User: The target is archaeal large ribosomal subunit protein uL30: MTFLVIRVRSDRGVKPKIKDTMSMLNLTRVNHAVLIPDTPAYSGMLHKAKDYITWGEVDADTIATLISERGRLVGDKPVTNASVKAGSDFSTIKAVSKAIASGDAGTGDIDGMKPVFRLHPPRGPRAGVESSAALLLEEPSDSEATPSPSLLEG
The starting design is a 69-residue minibinder: DEDYEEYEEYMDDFFFPALILLINPERISPRKLEILYRAADKFEKYNPKKAAILRKILKKAEAKLKAAQ

The predicted pose of the binder on its target:
């Protein structure tokens, strides 16, 4: 079983031990996400950082979509079926995604794949539209806590 | 033109909230789903592939909402 973990709050006021925990999870910026197995060690890390992240179980189909749309290799190149075939024991994104969903594999089993997914936040001040997006996620504003600074990371 | 590019950016902006709702079913509401489905409908002519992806995520979130009731 595999969790999708998404960082939703910035570093403002974060205690050093919690910041270190998020670093170990590779969640150094808001709107970054990782796929992790459901283990006691990871569960403890998630609990420690609980005020800055949100997480939940995801199925193979959603993992495949995430890898296809946001997965990146070293050099910031997209993950494709060809790169999965060349860099892993799997022939396609669908196949490795099934294994990740069951906990039998991780993104680290794909050669060169970055462990972090960048889930682009709402862009700059488009007042009407940005306000609508913030209202979608109002409580607790999991994705919109401080929308502007994280857009400069790209 | 500028309106077309703005709609493509909005599609990317909604992928993140849609995933948040999918993994946190207790935060799902019919209003939030309706707003996101409406966004997908608006983007259909600009990027039908991304609109389909958004709808797929929303359909899964909707199923989780119904299962939780």
């Amino acid at each position: 079983m595999t969790f999708l973990v998404i960082r939703v709050r910035s570093d403002r006021g974060v205690k050093p031990k919690i910041k270190d925990t998020m670093s170990m999870l590779n969640l150094t910026r808001v709107n970054h996400a990782v796929l992790i197995p459901d283990t006691p060690a990871y569960s403890g890390m998630l609990h420690k950082a609980k005020d800055y992240i949100t997480w939940g179980e995801v199925d193979a189909d959603t993992i495949a979509t995430l890898i296809s749309e946001r997965g990146r290799l070293v050099g910031d190149k997209p993950v494709t079926n060809a790169s999965v075939k060349a860099g892993s024991d799997f022939s396609t994104i669908k196949a490795v995604s099934k294994a990740i969903a069951s906990g039998d594999a991780g993104t680290g089993d794909i050669d060169g794949m970055k462990p972090v997914f960048r889930l682009h936040p709402p862009r700059g001040p488009r007042a009407g539209v940005e306000s609508s997006a913030a209202l979608l996620l109002e409580e607790p504003s999991d994705s919109e806590a401080t929308p502007s600074p994280s857009l400069l990371e790209g | 033109d500028e309106d077309y590019e703005e709609y493509e950016e909005y599609m990317d902006d909604f992928f993140f909230p849609a995933l948040i709702l999918l993994i946190n079913p207790e935060r799902i509401s019919p209003r939030k789903l309706e707003i996101l489905y409406r966004a997908a409908d608006k983007f259909e002519k600009y990027n039908p592939k991304k609109a389909a992806i958004l709808r797929k995520i929303l359909k899964k979130a909707e199923a989780k909402l119904k299962a939780a009731q």
Where do they meet?

Model: The binder's first helix lies across the target's strand residues L4, I6 and T54 to G56 and the loop around L119. Its second helix touches target L136, and its third faces the target helix from D61 to R70. All structures and binding effects here are computed, not measured.

User: The first step is P17→E with I53→N. In helix 1, P17 touches target L137, and in helix 3, I53 touches E69. Is predicted binding unaffected?

Model: No, it rises, and this becomes the running best. The binder shifts, bringing E17 against target V129 and I57 against T62. N53 touches T65 and hydrogen-bonds to E69. An amide probably suits that acidic neighbour, though neither change is tested alone.

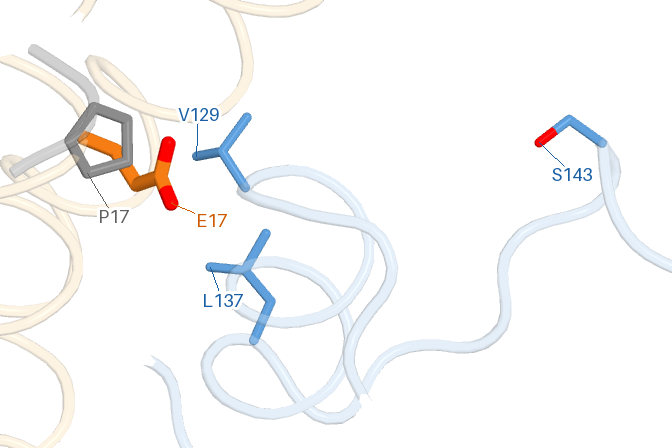
P17→E near target V129 and L137, with the old side chain gray, the new orange and target residues blue. These views use one predicted model apiece and draw its polar contacts as dashes; only those that persist from model to model count as bonds in the text.

User: Next come F14→L and I23→M, both in helix 1. F14 rests on target S132, A133 and L136, and I23 on L4, I6 and T54 to G56. Is this predicted to bind better?

Model: No, worse. The binder shifts and L14 loses contact. M23 reaches target V58 but leaves I6 and T54, so flexible methionine may fit these strands less snugly.

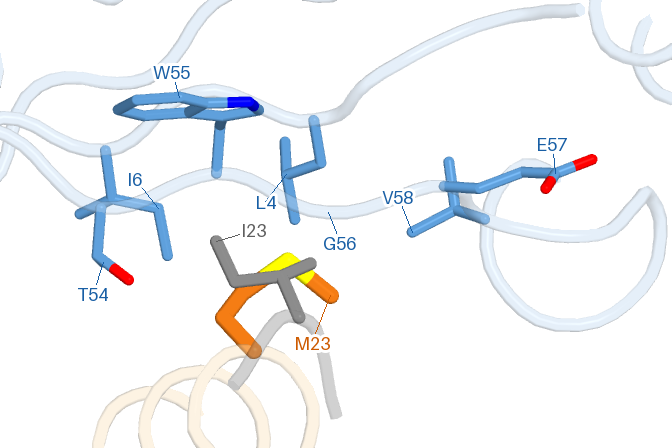
I23→M beside target L4, I6, T54 and V58.

User: L19 in helix 1 meets target L4 and L119, and I35 in helix 2 meets A133. Do L19→K and I35→R weaken or strengthen binding?

Model: They weaken predicted binding greatly, leaving no reliable placement. Burying lysine's charge among leucines is a plausible cause.

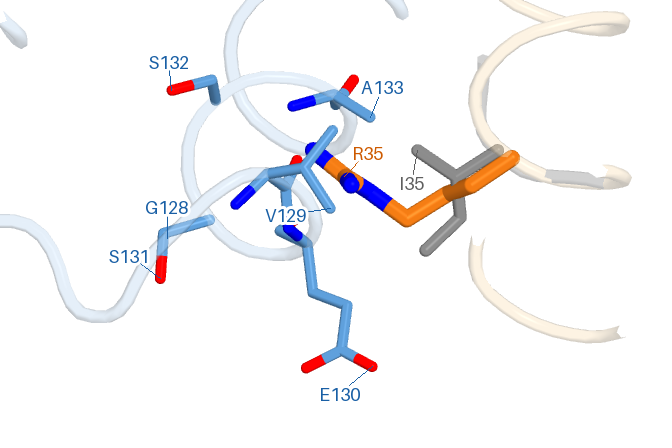
I35→R near target S132 and A133, overlaid on the earlier pose.

User: L22 in helix 1 and I57 in helix 3 both touch target T62. With L22→M and I57→V, is the complex more or less stable?

Model: Much less stable, as modelled. M22 moves to target V58, and the shorter V57 has no lasting contact. Losing the packing around T62 may be the cost.

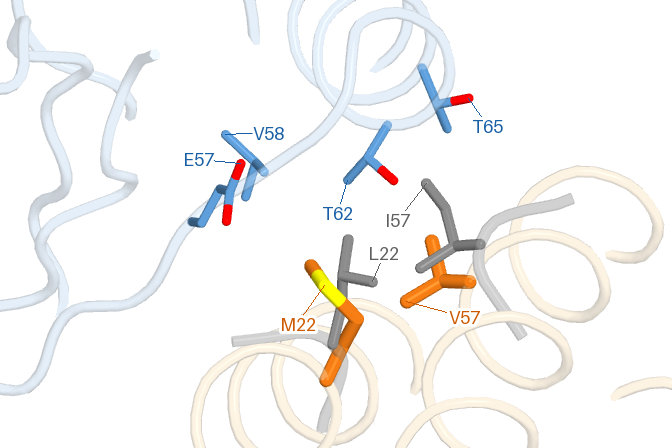
L22→M and I57→V near target V58 and T62.

User: D12 in helix 1 forms a salt bridge with target R70, and F14 lies against S132, A133 and L136. Is D12→Y with F14→L neutral?

Model: Yes, roughly neutral in the prediction, so the running best stays. In a shifted pose L14 again loses contact, while Y12 lies against target R70 and L119 to P121, perhaps compensating for the lost bridge.

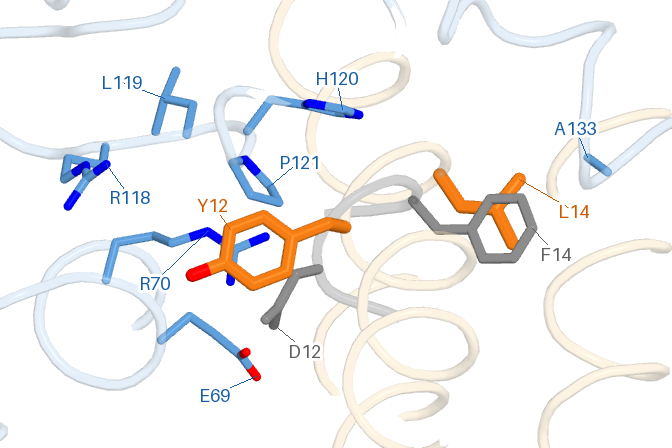
D12→Y and F14→L with target R70, H120 and A133.

User: D13 in helix 1 pairs with target R123 and R126. With F14 again leaving its patch around A133, is the effect of D13→W and F14→E positive, negative or null?

Model: Predicted to be about null, so neither is kept. W13 touches target H120, and E14 has no steady partner. The binder shifts so that F16 and I20 reach target A133, possibly standing in for F14.

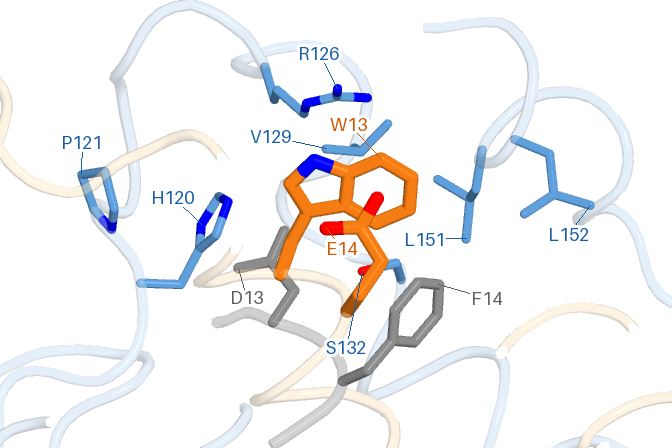
D13→W and F14→E with target H120, R126 and S132.

User: E9 in helix 1 forms a salt bridge with target R123, while R31 in helix 2 has no lasting contact. Would E9→D and R31→F leave binding unaffected?

Model: No, predicted binding drops. D9 only grazes R123, probably because aspartate is shorter, and F31 finds no partner.

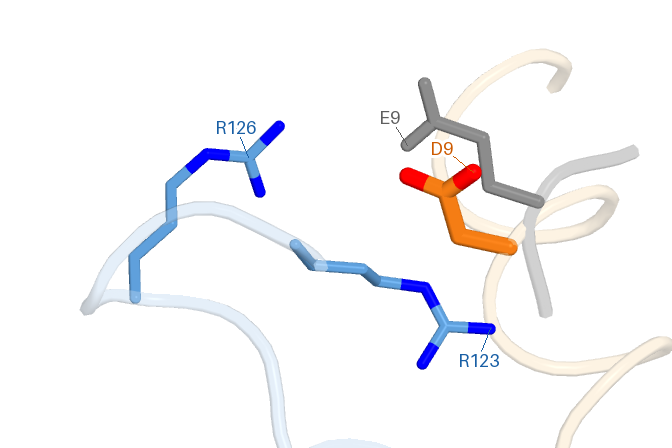
E9→D near target R123 and R126.

User: D12 pairs with target R70, the binder's loop residue N24 hydrogen-bonds to T54, and N53 bonds to E69 while touching T65. Is D12→Q, N24→L and N53→Y predicted to give the better binder?

Model: No, a far worse one, without a dependable pose. Several polar anchors change together, so the blame can't be divided.

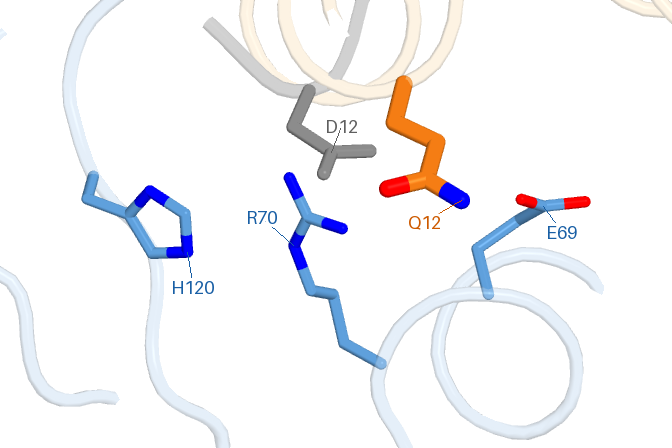
D12→Q near target E69, R70 and H120.

User: L19 contacts target L4 and L119, and I23 sits on the strands. Do L19→M and I23→T weaken or strengthen binding?

Model: They are predicted to weaken it. M19 trades target L119 for T62 and L66. T23 hydrogen-bonds to T54 but leaves G56, and binder N24 loses its own bond to T54. The hydroxyl seems merely to replace an existing bond while offering less hydrophobic surface.

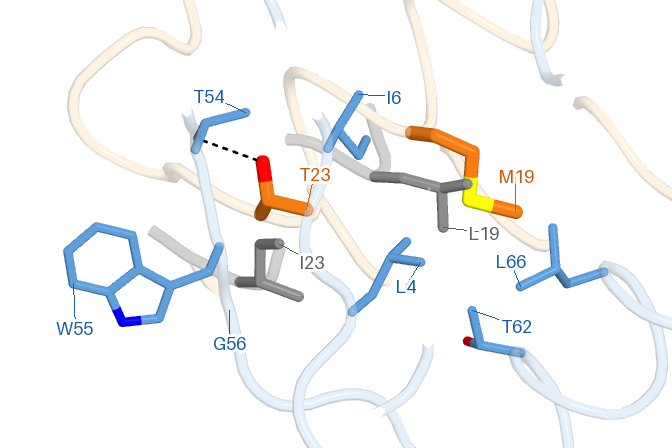
I23→T and L19→M with target L4, T54 and L66.

User: I23 covers the strands, while in helix 2, A39 grazes target L136 and K42 grazes L137 and E139. With I23→S, A39→E and K42→R, is the complex more or less stable?

Model: Far less stable in the prediction, with no well-defined pose. Small, polar serine probably leaves the strands uncovered, though the other changes may contribute.

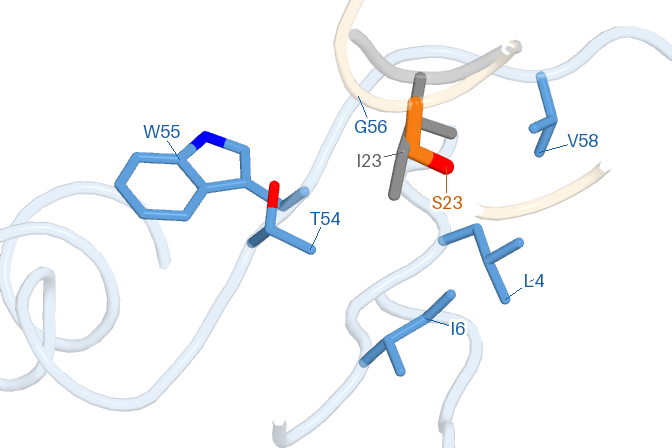
I23→S near target L4, I6 and W55, overlaid on the earlier pose.

User: In helix 1, F14 covers the target's A133 patch, F15 lies on T65, L66, E69 and R70, and I20 touches I6. Are F14→Y, F15→M and I20→T neutral together?

Model: No, they are predicted to be detrimental. The binder shifts, and Y14 only brushes target P149, M15 brushes E69, and T20 brushes I6 and T54. Losing F15's broad ring against the target helix may matter most.

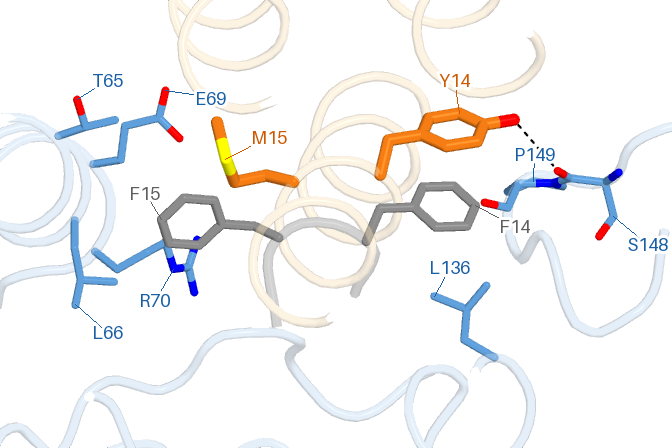
F14→Y and F15→M with target L66, E69 and P149.

User: D13 pairs with target R123 and R126, F14 meets the A133 patch, and L19 meets L4 and L119. What is the effect of D13→P, F14→Y and L19→E on affinity?

Model: Strongly negative, as computed, and the binder docks differently. P13 meets target N31, L119 and L136, Y14 meets L135, and E19 hydrogen-bonds to T62. Proline may distort the helix, and glutamate likely avoids the leucines.

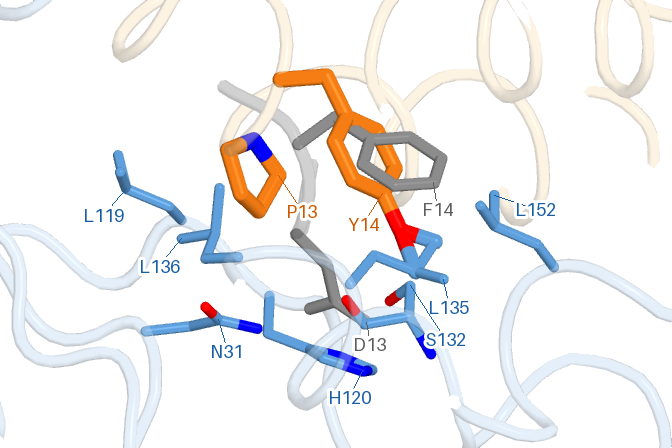
D13→P and F14→Y with target N31, L119 and L135.

User: In helix 3, K50 forms a salt bridge with target E69, and K60 with D59 and D61. Would K50→S and K60→R leave binding unaffected?

Model: Yes, predicted binding is essentially unchanged, and the running best stands. S50 hydrogen-bonds to E69 and R60 still pairs with D59, so these target acids seem to accept other suitable partners.

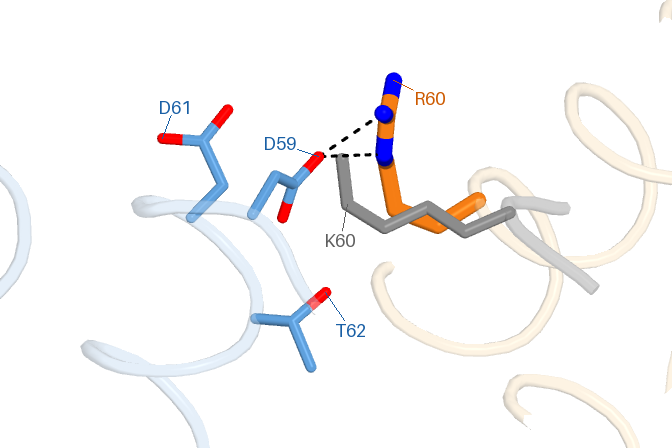
K60→R near target D59 and D61.

User: E9 pairs with target R123, I57 touches T62, and K60 pairs with D59 and D61. Is E9→R, I57→V and K60→D predicted to bind better?

Model: No, far worse. R9 faces target R123 and D60 faces D59, likely turning attraction into repulsion. V57 again falls short of the target.

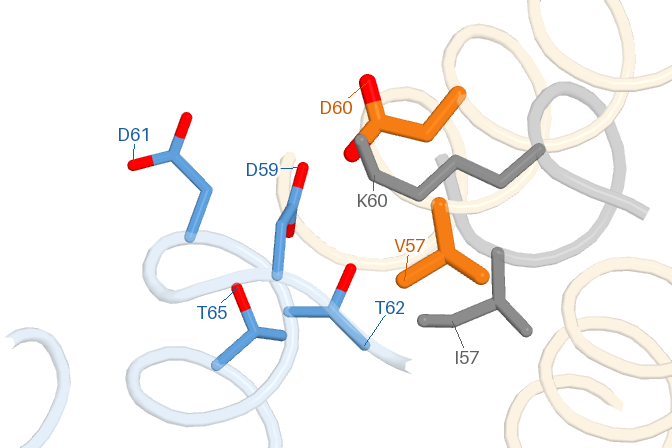
K60→D and I57→V with target D59, D61 and T62.

User: L19 sits on target L4 and L119, and I35 on A133. Do L19→D and I35→K weaken or strengthen binding?

Model: They sharply weaken predicted binding, and no trustworthy pose emerges. Every variant with a charge at 19 has fared badly, suggesting that this spot needs a hydrophobic side chain.

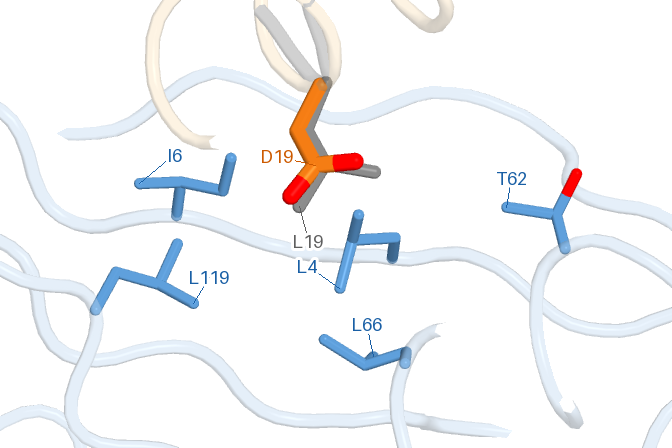
L19→D near target L4 and L119, overlaid on the earlier pose.

User: F14 rests on the target's A133 patch and L22 on T62. With F14→A and L22→F, is the complex more or less stable?

Model: Less stable, as modelled. A14 loses contact, while F22 touches target V58 and T62. The binder shifts and I57 comes off T62, perhaps displaced by the bulky ring.

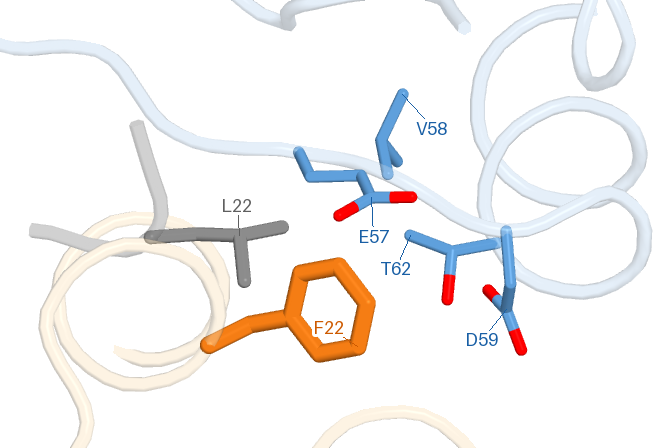
L22→F near target V58 and T62.

User: D13 pairs with target R123 and R126, and K64 in helix 3 hydrogen-bonds to the backbone of E57. Is D13→R with K64→Y neutral?

Model: No, it is predicted to be highly beneficial and becomes the running best. In a shifted pose, R13 lies against target H120 and hydrogen-bonds to it, while Y64 has no steady contact. That new bond may help, but the contacts hardly explain so large a gain.

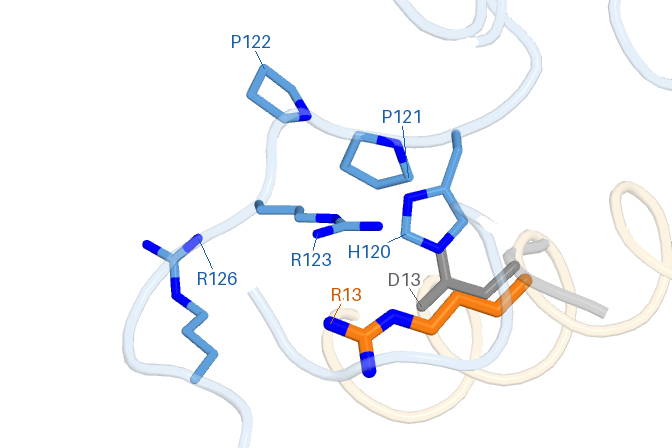
D13→R with target H120, R123 and R126.

User: D12 now pairs with target R70 while sitting near E69, and I57 touches T62 and T65. Is the effect of D12→G and I57→D positive, negative or null?

Model: Predicted to be strongly negative, with no reliable placement. Glycine may loosen helix 1, and aspartate puts a charge where isoleucine packs, close to the target's acids.

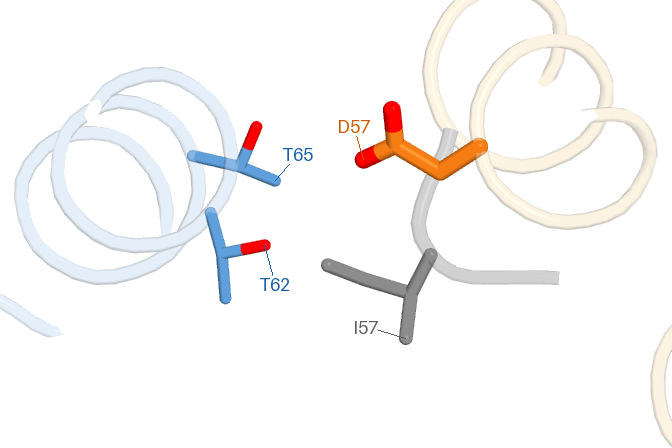
I57→D near target T62 and T65, overlaid on the earlier pose.

User: F16 in helix 1 touches target I6, N31, L119 and H120, I35 touches L136, and Y64 has no steady partner. Would F16→D, I35→R and Y64→R leave binding unaffected?

Model: No, predicted binding rises, making this the running best. The binder shifts, and D16 forms a salt bridge with target R70 and a hydrogen bond to the H120 backbone, which may outweigh the lost ring. R64 bonds to the E57 backbone. R35 has no lasting contact, and its presence here points to L19→K as the likelier problem in the earlier pairing.

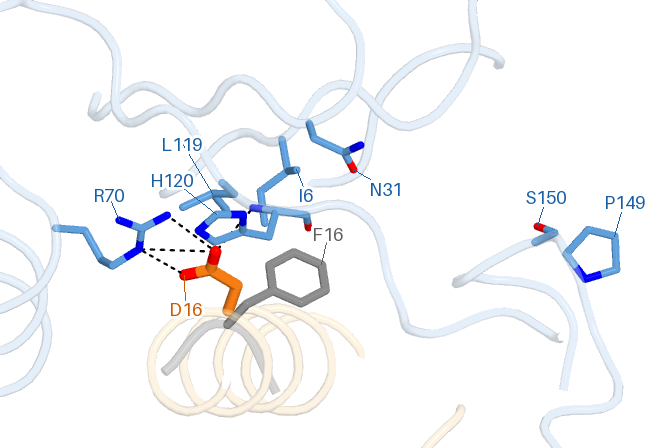
F16→D with target R70, L119 and H120.

User: Which design comes out best overall?

Model: That one, predicted to bind far better than the start. It carries D13→R, F16→D, P17→E, I35→R, I53→N and K64→R: DEDYEEYEEYMDRFFDEALILLINPERISPRKLERLYRAADKFEKYNPKKAANLRKILKKAEARLKAAQ

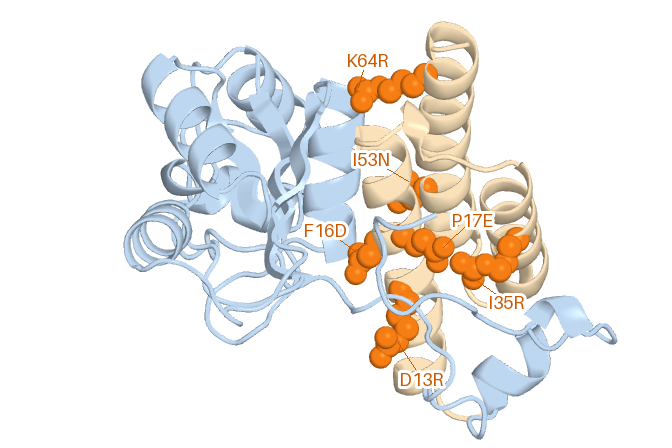
The final complex, with the target pale blue, the binder pale orange and side chains differing from the start as orange spheres.

User: What does this target want from a binder?

Model: The changes came in groups, so individual roles are inferred. The predictions favor a hydrophobic centre: binder I23 on the target's strands, L19 on L4, F15 against L66 and its neighbours, and I57 on T62 and T65.

Around it they favor matched polar partners: binder D12 and D16 at target R70, R13 at H120, N24 at T54, N53 at E69, and a positive side chain at 60 facing D59 and D61. Binder positions 14, 35 and 50 appear more forgiving.

They disfavor a charge at binder position 19, a small polar residue at 23, a shorter side chain at 57, and charge reversals at 9 and 60 that set like charges against each other.